# Designing a minibinder for a Streptomyces NUDIX hydrolase

The target is a NUDIX hydrolase from Streptomyces, possibly one domain of the full protein. The binding site spreads over several strands and the neighboring loops and helices. A 71-residue minibinder meets it with strands, a long loop and a helix.

Target sequence: MSDVVRRSARAILLDGEELVLIKRTKPGREPYWVTVGGGVEADDDTIEAALHREVFEELGGTVDRAELVYLITDQLNGGIGVQYIFAPRLVAMDLTARTGTEFSKPERGAPTRSSGSRSLAMPSVN

Starting binder: PPPPLSQARGAGYEATPIARDGDTEIIRVRFLSGDEVPDLSTVDPDPDAPDPPPSAEALERILEIALERLQ

Predicted structure:
Amino acid sequence: MSDVVRRSARAILLDGEELVLIKRTKPGREPYWVTVGGGVEADDDTIEAALHREVFEELGGTVDRAELVYLITDQLNGGIGVQYIFAPRLVAMDLTARTGTEFSKPERGAPTRSSGSRSLAMPSVN
Amino acid sequence: PPPPLSQARGAGYEATPIARDGDTEIIRVRFLSGDEVPDLSTVDPDPDAPDPPPSAEALERILEIALERLQ
């Protein structure tokens, strides 16, 4: 028997009639899908607080009315992982406000700027 | 310039990327049937991910819950 060594908060996020997911495609591997979310951190007050933080970090998103709807238990190296799956209401999403490391710079078909004096390129991000 | 985002279609779903960062895309998925669960599972999960990707069973349940919420 192993102890719980990791907790995660993840969201079934619906934007209108569409589900928002993350698709990962690493070189040499098949693409795979995950829900928005991630690990609960020590300074998160609750698991639901981690959900709010992760949605903001990954999408610039705001949610409310989070409801826990499913649990996933995983065998990890060193113990058990528990993933808490919520179904919150997506209130807003601003992809330019993302604060996660992978998403600190918007990368969509049209770069926001390319000049040497790019104000958006300076690390003045909020 | 980075490659353009592209829409994809699979069995029971249509996926539209809305942001991309390296090997990661944020995707909006439209279900093509109100009662059909699309197959989004993979056989080659990323061993370095801090959370394992959901099993095929767990992913199916998550997608069923999403479909129920859309009803």

Every structure and outcome here is computed, and no binder has been made or tested. Each design swaps binder residues in the parent sequence, meaning the best one so far, and is compared with it.

## The strands and the helix end

What does I18L/I26L/L70N do? Binder Ile18 rests on target Met93 and Leu95, Ile26 on target Leu59 and Arg98, and Leu70 on target Leu14 and Glu17.

Prediction: This design binds worse. Leu18 only grazes its partners, Leu26 meets target Val20 and Leu59, and Asn70 hydrogen-bonds to the target's Gly16 backbone. Looser packing at 18 may matter, but it is not tested alone.

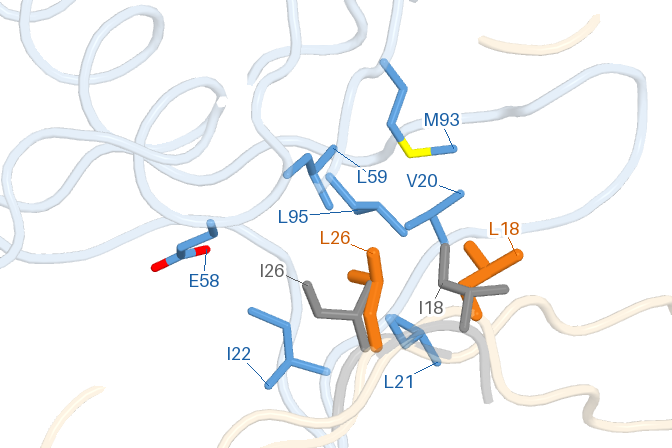
I18L and I26L, with old side chains in gray and new ones in orange, near target Val20, Leu59, Met93 and Leu95 in blue. The close-ups each come from a single predicted structure, whose polar contacts are dashed; some don't hold up in repeat predictions, and the text doesn't count them.

And L70N alone, replacing the leucine that lies against target Leu14 and Glu17?

Prediction: Binding is about the same, and the parent stays. Asn70 just brushes target Leu14 and Arg89. The leucine seems dispensable, which points to the strand swaps in the previous design.

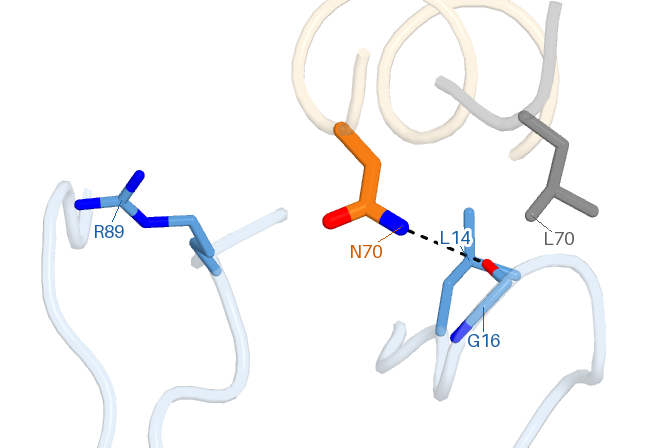
L70N near target Leu14, Gly16 and Arg89, with the old binder overlaid on the new pose.

## The long loop and its flanks

How does P54S fare? Binder Pro54 makes only slight contact with target Trp33, Val34 and Ile72.

Prediction: It binds worse. Ser54 skims target Ile72, Asp74 and Gln83, and earlier loop residues lose contacts with target Arg29, Glu30 and Tyr32. Serine offers neither a ring's rigidity nor much nonpolar surface, which may unsettle the loop.

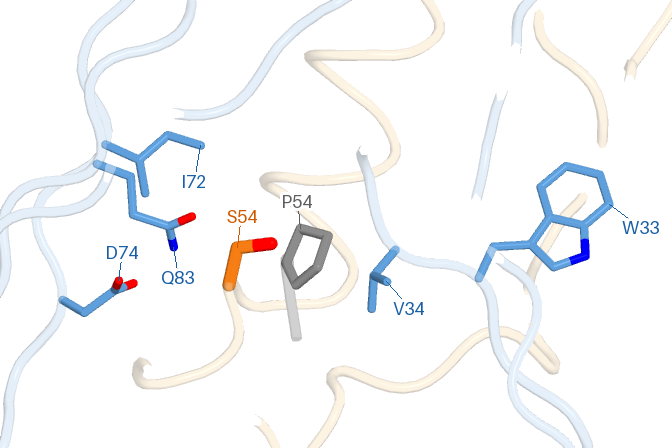
P54S beside target Trp33, Val34, Ile72, Asp74 and Gln83.

What about D51N/I62F/R69K? Binder Asp51 forms salt bridges with target Arg6 and Arg10, Ile62 touches target Ile12 and Thr35, and Arg69 pairs with target Glu67.

Prediction: Binding is worse, and the pose shifts. Phe62 reaches further, to target Ala11, Leu19 and Ile85, but neither Asn51 nor Lys69 keeps a salt bridge. Losing those charge pairs plausibly outweighs the added packing.

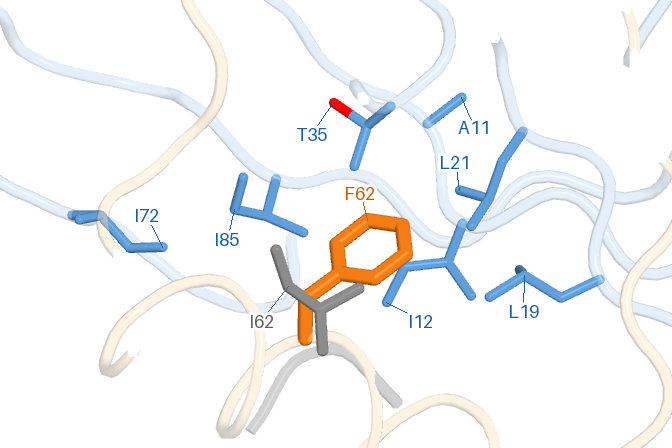
I62F among target Ala11, Ile12, Leu19, Thr35 and Ile85.

What follows from I26M/R28I/P52Y? Binder Ile26 touches target Leu59 and Arg98, Arg28 pairs with target Asp15 and Glu18, and Pro52 lies on target Asp74 and Leu76.

Prediction: There is little change, so the parent stands. Met26 spreads across target Val20, Ile22, Glu58 and Leu59, Ile28 gives up the salt bridges, and Tyr52 leans on target Arg6. Gains and losses may cancel.

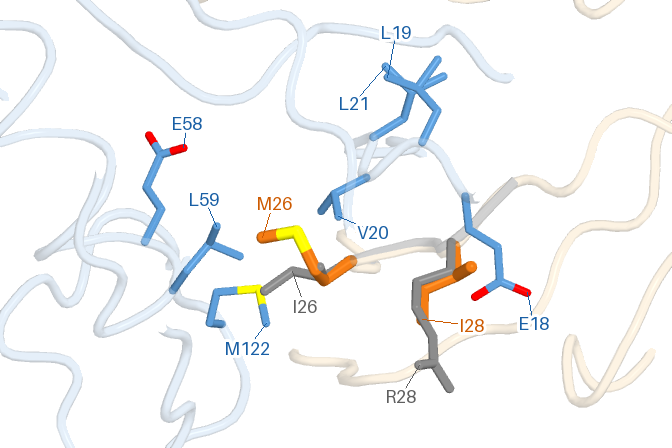
I26M and R28I near target Glu18, Val20, Glu58 and Leu59.

How does the binder take L40F/D44F/I65F? Its Leu40 sits on target Trp33, Asp44 pairs with target Arg29, and Ile65 contacts target Ile12 and Val69.

Prediction: It binds worse, in a shifted pose. Phe65 keeps its partners and adds target Ala87, but Phe40 finds no lasting contact and Phe44 hardly reaches target Tyr32, Trp33 and Val34. The loop's new rings apparently fail to replace the contacts they remove.

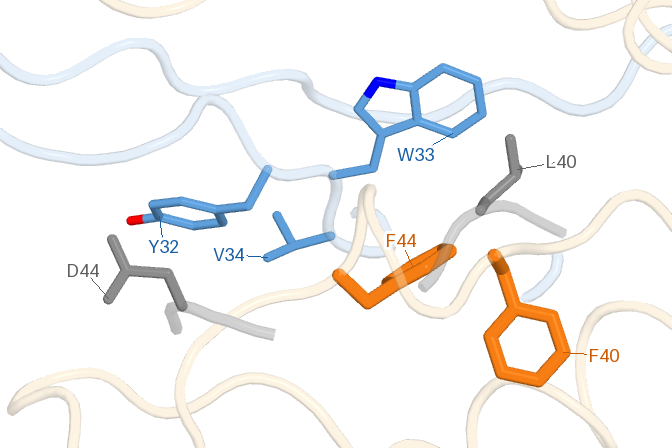
L40F and D44F near target Tyr32, Trp33 and Val34, with the old binder overlaid on the new pose.

What happens with I18P/R61L? Binder Ile18 covers target Met93 and Leu95, while Arg61 lies along target Tyr70.

Prediction: Binding is far worse, with no reliable placement of the binder. Proline lacks a backbone NH and could disrupt the strand, although the helix swap may also contribute.

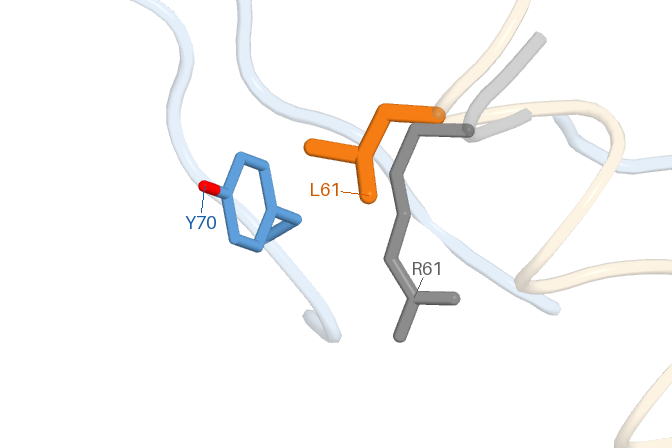
R61L and target Tyr70.

What is the effect of A49P/P50K/A66L? Binder Ala49 and Pro50 lightly touch target Tyr32 and Arg6, respectively, and Ala66 faces target Leu19.

Prediction: This design binds far worse. Pro49 has no stable partner, Lys50 brushes target Arg6, and Leu66 contacts target Ile12, Leu14 and Leu19. Leucine may crowd the helix face, or the moved proline and new positive charge may disturb the loop.

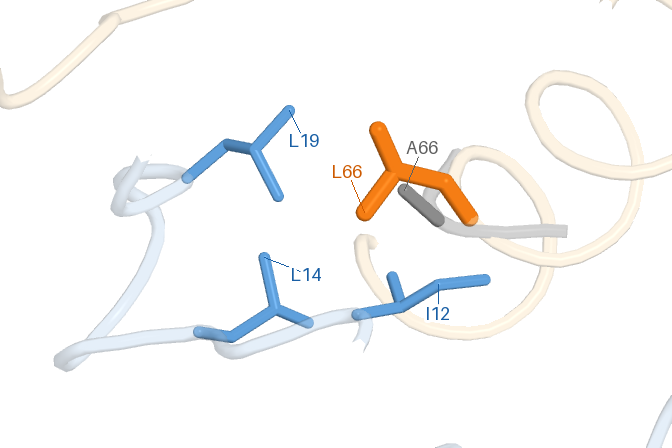
A66L beside target Ile12, Leu14 and Leu19.

## Along the paired strands

What does E25K change? Binder Glu25 hydrogen-bonds to target Lys23, backbone to backbone.

Prediction: It binds better and becomes the parent sequence. Lys25 keeps the same backbone bond, and binder Asp23 trades its packing against target Lys26 for Thr25. These contacts do not explain the gain.

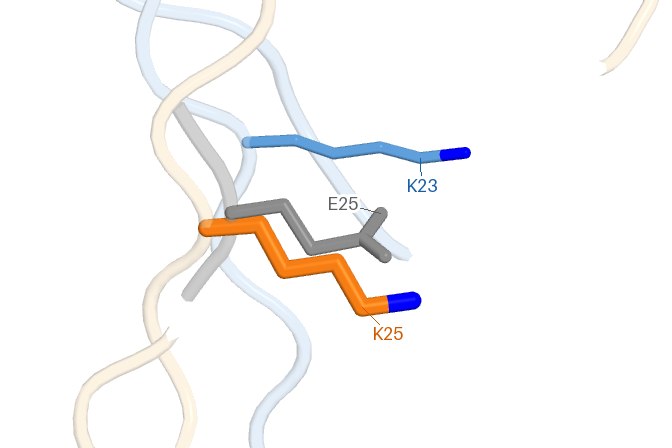
E25K beside target Lys23.

How does A19I/F31Y/R69K compare? Binder Ala19 touches target Leu95, Phe31 rests on target Leu19, and Arg69 pairs with target Glu67 and touches Ala87.

Prediction: Binding is far worse, and no dependable pose emerges, so contacts cannot identify a cause. R69K appears in an earlier losing design too, but never alone.

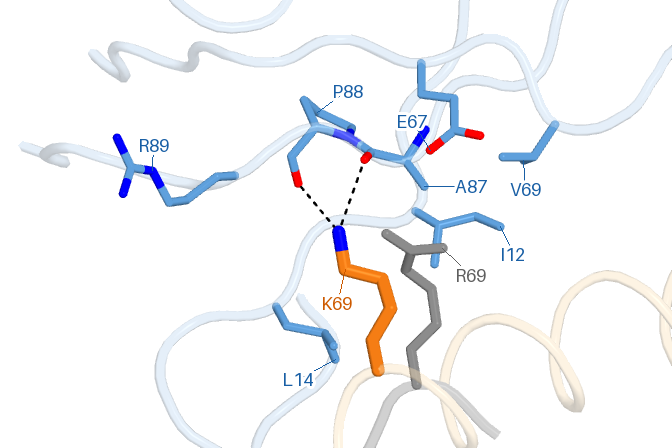
R69K near target Glu67, Val69 and Ala87.

What comes of D21E/K25E/P50E? Binder Asp21 now touches target Phe103, Lys25 bonds to the target's Lys23 backbone, and Pro50 grazes target Arg6.

Prediction: Binding is essentially unchanged, and the parent is kept. Glu21 forms a salt bridge with target Arg98, Glu25 retains the backbone bond, and Glu50 has no consistent contact. The new bridge may offset the loss of Lys25.

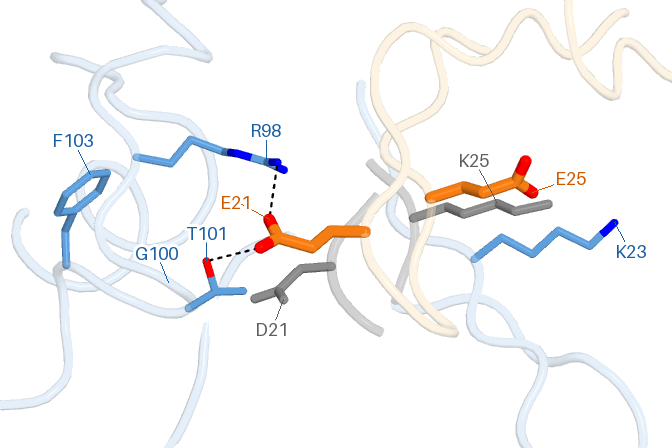
D21E and K25E near target Lys23, Arg98 and Phe103.

Where does I27Y/A49D lead? Binder Ile27 bonds to the target's Leu21 backbone and lies against its Lys23 and Trp33, while Ala49 has no regular partner.

Prediction: The design binds better, and both swaps carry forward. Tyr27 keeps the same partners, Asp49 just reaches target Leu76, and binder Ser41 gains a hydrogen bond to the target's Pro31 backbone. A ring may cover the tryptophan and the lysine's carbon chain more fully, though the swaps are not separated.

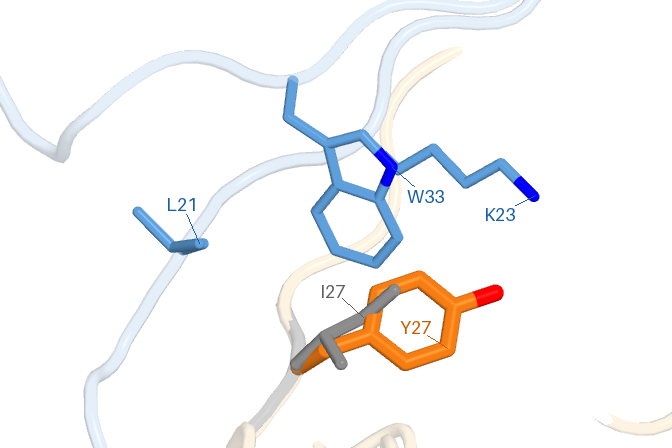
I27Y with target Leu21, Lys23 and Trp33.

## Across the sheet, loop and helix

What does A8I/T24R/P54F bring? Binder Ala8 makes no sustained contact, Thr24 touches target Ile22 and Arg24, and Pro54 touches target Val34.

Prediction: Binding is better, making this the new parent sequence. Ile8 reaches target Lys23 and Trp33, and Phe54 nestles among target Arg10, Val34, Thr35, Ile72 and Gln83. Binder Asp23 and Asp49 gain salt bridges to target Arg24 and Lys26, respectively. The added packing and charge pairs probably outweigh having the binder's new Arg24 close to the target's like-charged Arg24.

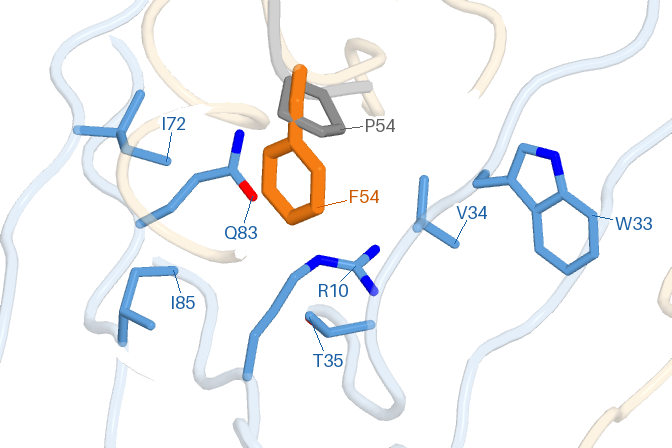
P54F among target Arg10, Val34, Thr35, Ile72 and Gln83.

What results from R24E/K25E/F54Y? Binder Arg24 lies against target Ile22 and Arg24, Lys25 bonds to the target's Lys23 backbone, and Phe54 sits by target Val34, Thr35 and Ile72.

Prediction: It binds about equally well, leaving the parent in place. Glu24 pairs with target Arg24 but sits near target Glu58, and binder Asp23 loses its bridge, so the charge effects may balance. Glu25 keeps the backbone bond, and Tyr54 retains most of the packing while hydrogen-bonding to target Thr35.

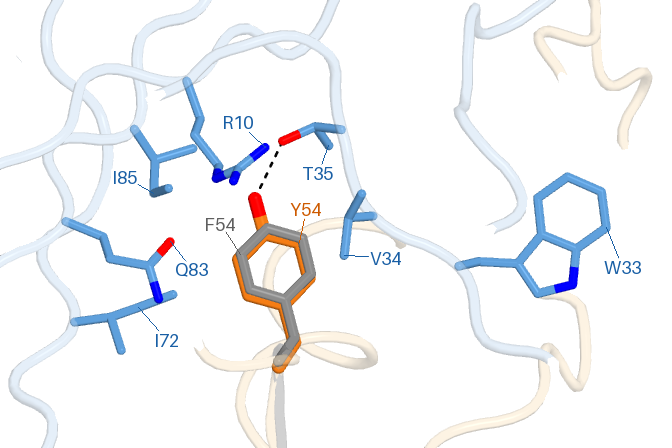
F54Y among target Arg10, Val34, Thr35 and Ile72.

What does I26S do, given that binder Ile26 rests on target Leu59?

Prediction: Binding holds about level, and the swap is not kept. Ser26 only skims target Leu21, Ile22, Glu58 and Leu59. This side chain evidently adds little, which makes I18L the likelier cause of the first design's decline.

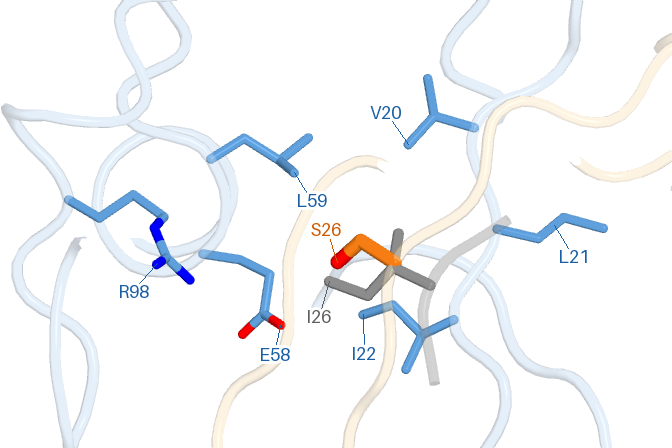
I26S near target Leu21, Ile22, Glu58 and Leu59.

How about F31W, where binder Phe31 lies on target Leu19?

Prediction: It binds worse. Trp31 still touches target Leu19, while binder Arg69 loses contact with target Ala87. The contacts explain little, but a larger or more polar ring may fit poorly, which would also agree with the earlier design containing F31Y.

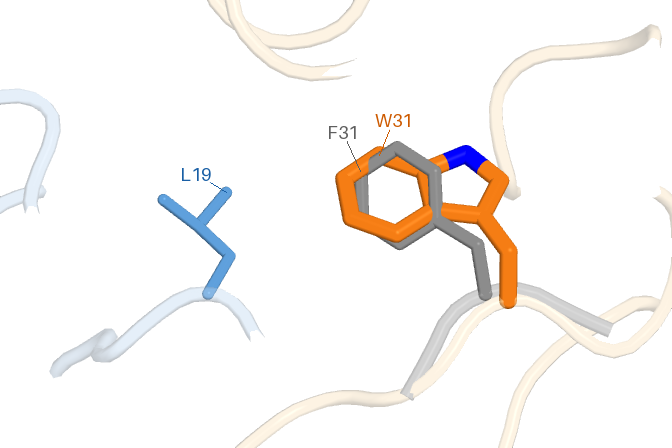
F31W against target Leu19.

What happens under D23L/V29N? Binder Asp23 pairs with target Arg24 and bonds to the target's Thr25 backbone. Binder Val29 bonds to the target's Leu19 backbone and touches its Leu21.

Prediction: Binding is far worse, in a different pose. Leu23 now meets target Leu19, and Asn29 bonds to the target's Val125 backbone. Both ends of the original strand pairing are gone, perhaps because aspartate suits the turn and valine suits the strand better than their replacements.

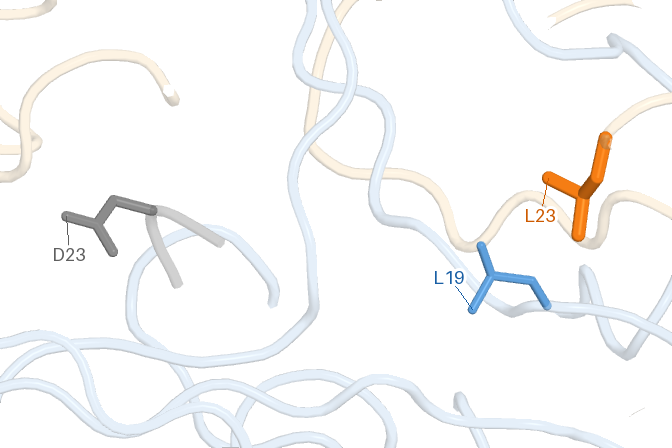
D23L near target Leu19, with the old binder overlaid on the new pose.

What is the outcome of D51P/I65L? Binder Asp51 forms salt bridges with target Arg6, Arg10 and Arg24, and Ile65 touches target Ile12, Val69 and Tyr70.

Prediction: This design binds worse. Pro51 has no persistent contact, Leu65 loses target Val69, and binder Asp49 loses its bridge to target Lys26. As with D51N, removing the acid from the arginine cluster is a likely cost, though neither swap is isolated.

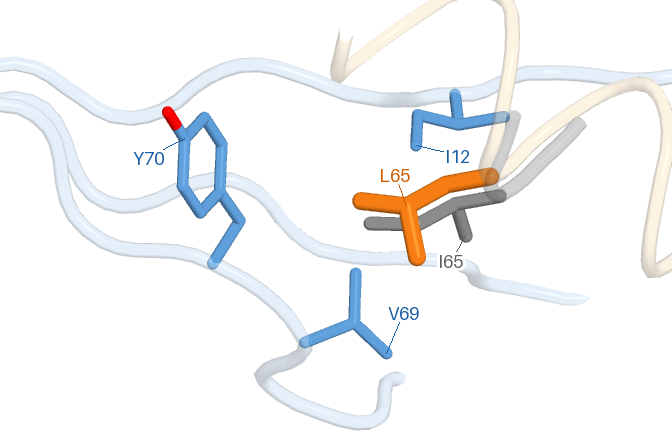
I65L beside target Ile12, Val69 and Tyr70.

## The whole interface

The best design carries A8I/T24R/E25K/I27Y/A49D/P54F. It is predicted to bind far better than the starting binder, with a confidently modelled interface.

Final sequence: PPPPLSQIRGAGYEATPIARDGDRKIYRVRFLSGDEVPDLSTVDPDPDDPDPPFSAEALERILEIALERLQ

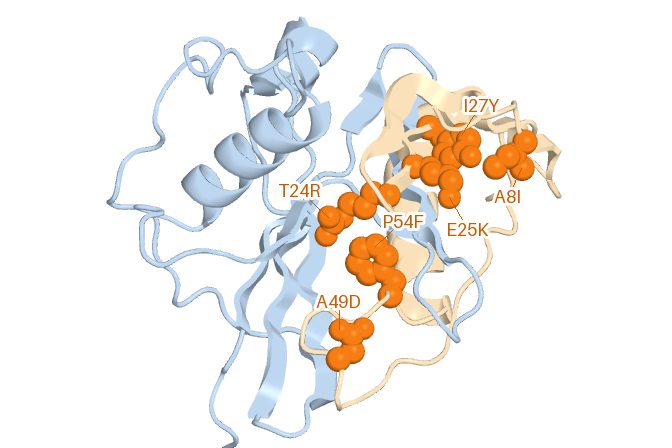
The final complex, with the target in pale blue, the binder in pale orange and the changed side chains as orange spheres.

The predictions favor a binder whose residues 23 to 29 pair backbone to backbone with target residues 19 to 25. Along this edge they favor Asp23, Lys25 and Val29, followed by phenylalanine at 31 rather than tryptophan. Tyr27 and Ile8 cover target Lys23 and Trp33, although each arrives alongside other swaps.

In the loop, the modelled preference is for an aromatic ring at 54, against target Val34, Thr35 and Ile72, and for acids at 49 and 51, facing the target's lysine and arginines. On the helix, Ile62, Ile65 and the small Ala66 meet the nonpolar patch around target Ile12 and Leu19, with Arg61 and Arg69 at its edge. Positions 26 and 70 tolerate smaller or more polar side chains.

The clearest swaps to avoid are serine at 54 and tryptophan at 31, each predicted to weaken binding on its own. With less certainty, the predictions also disfavor replacing Ile18, removing the charge at 51, enlarging the helix's contact residues, and putting leucine at 23 together with asparagine at 29.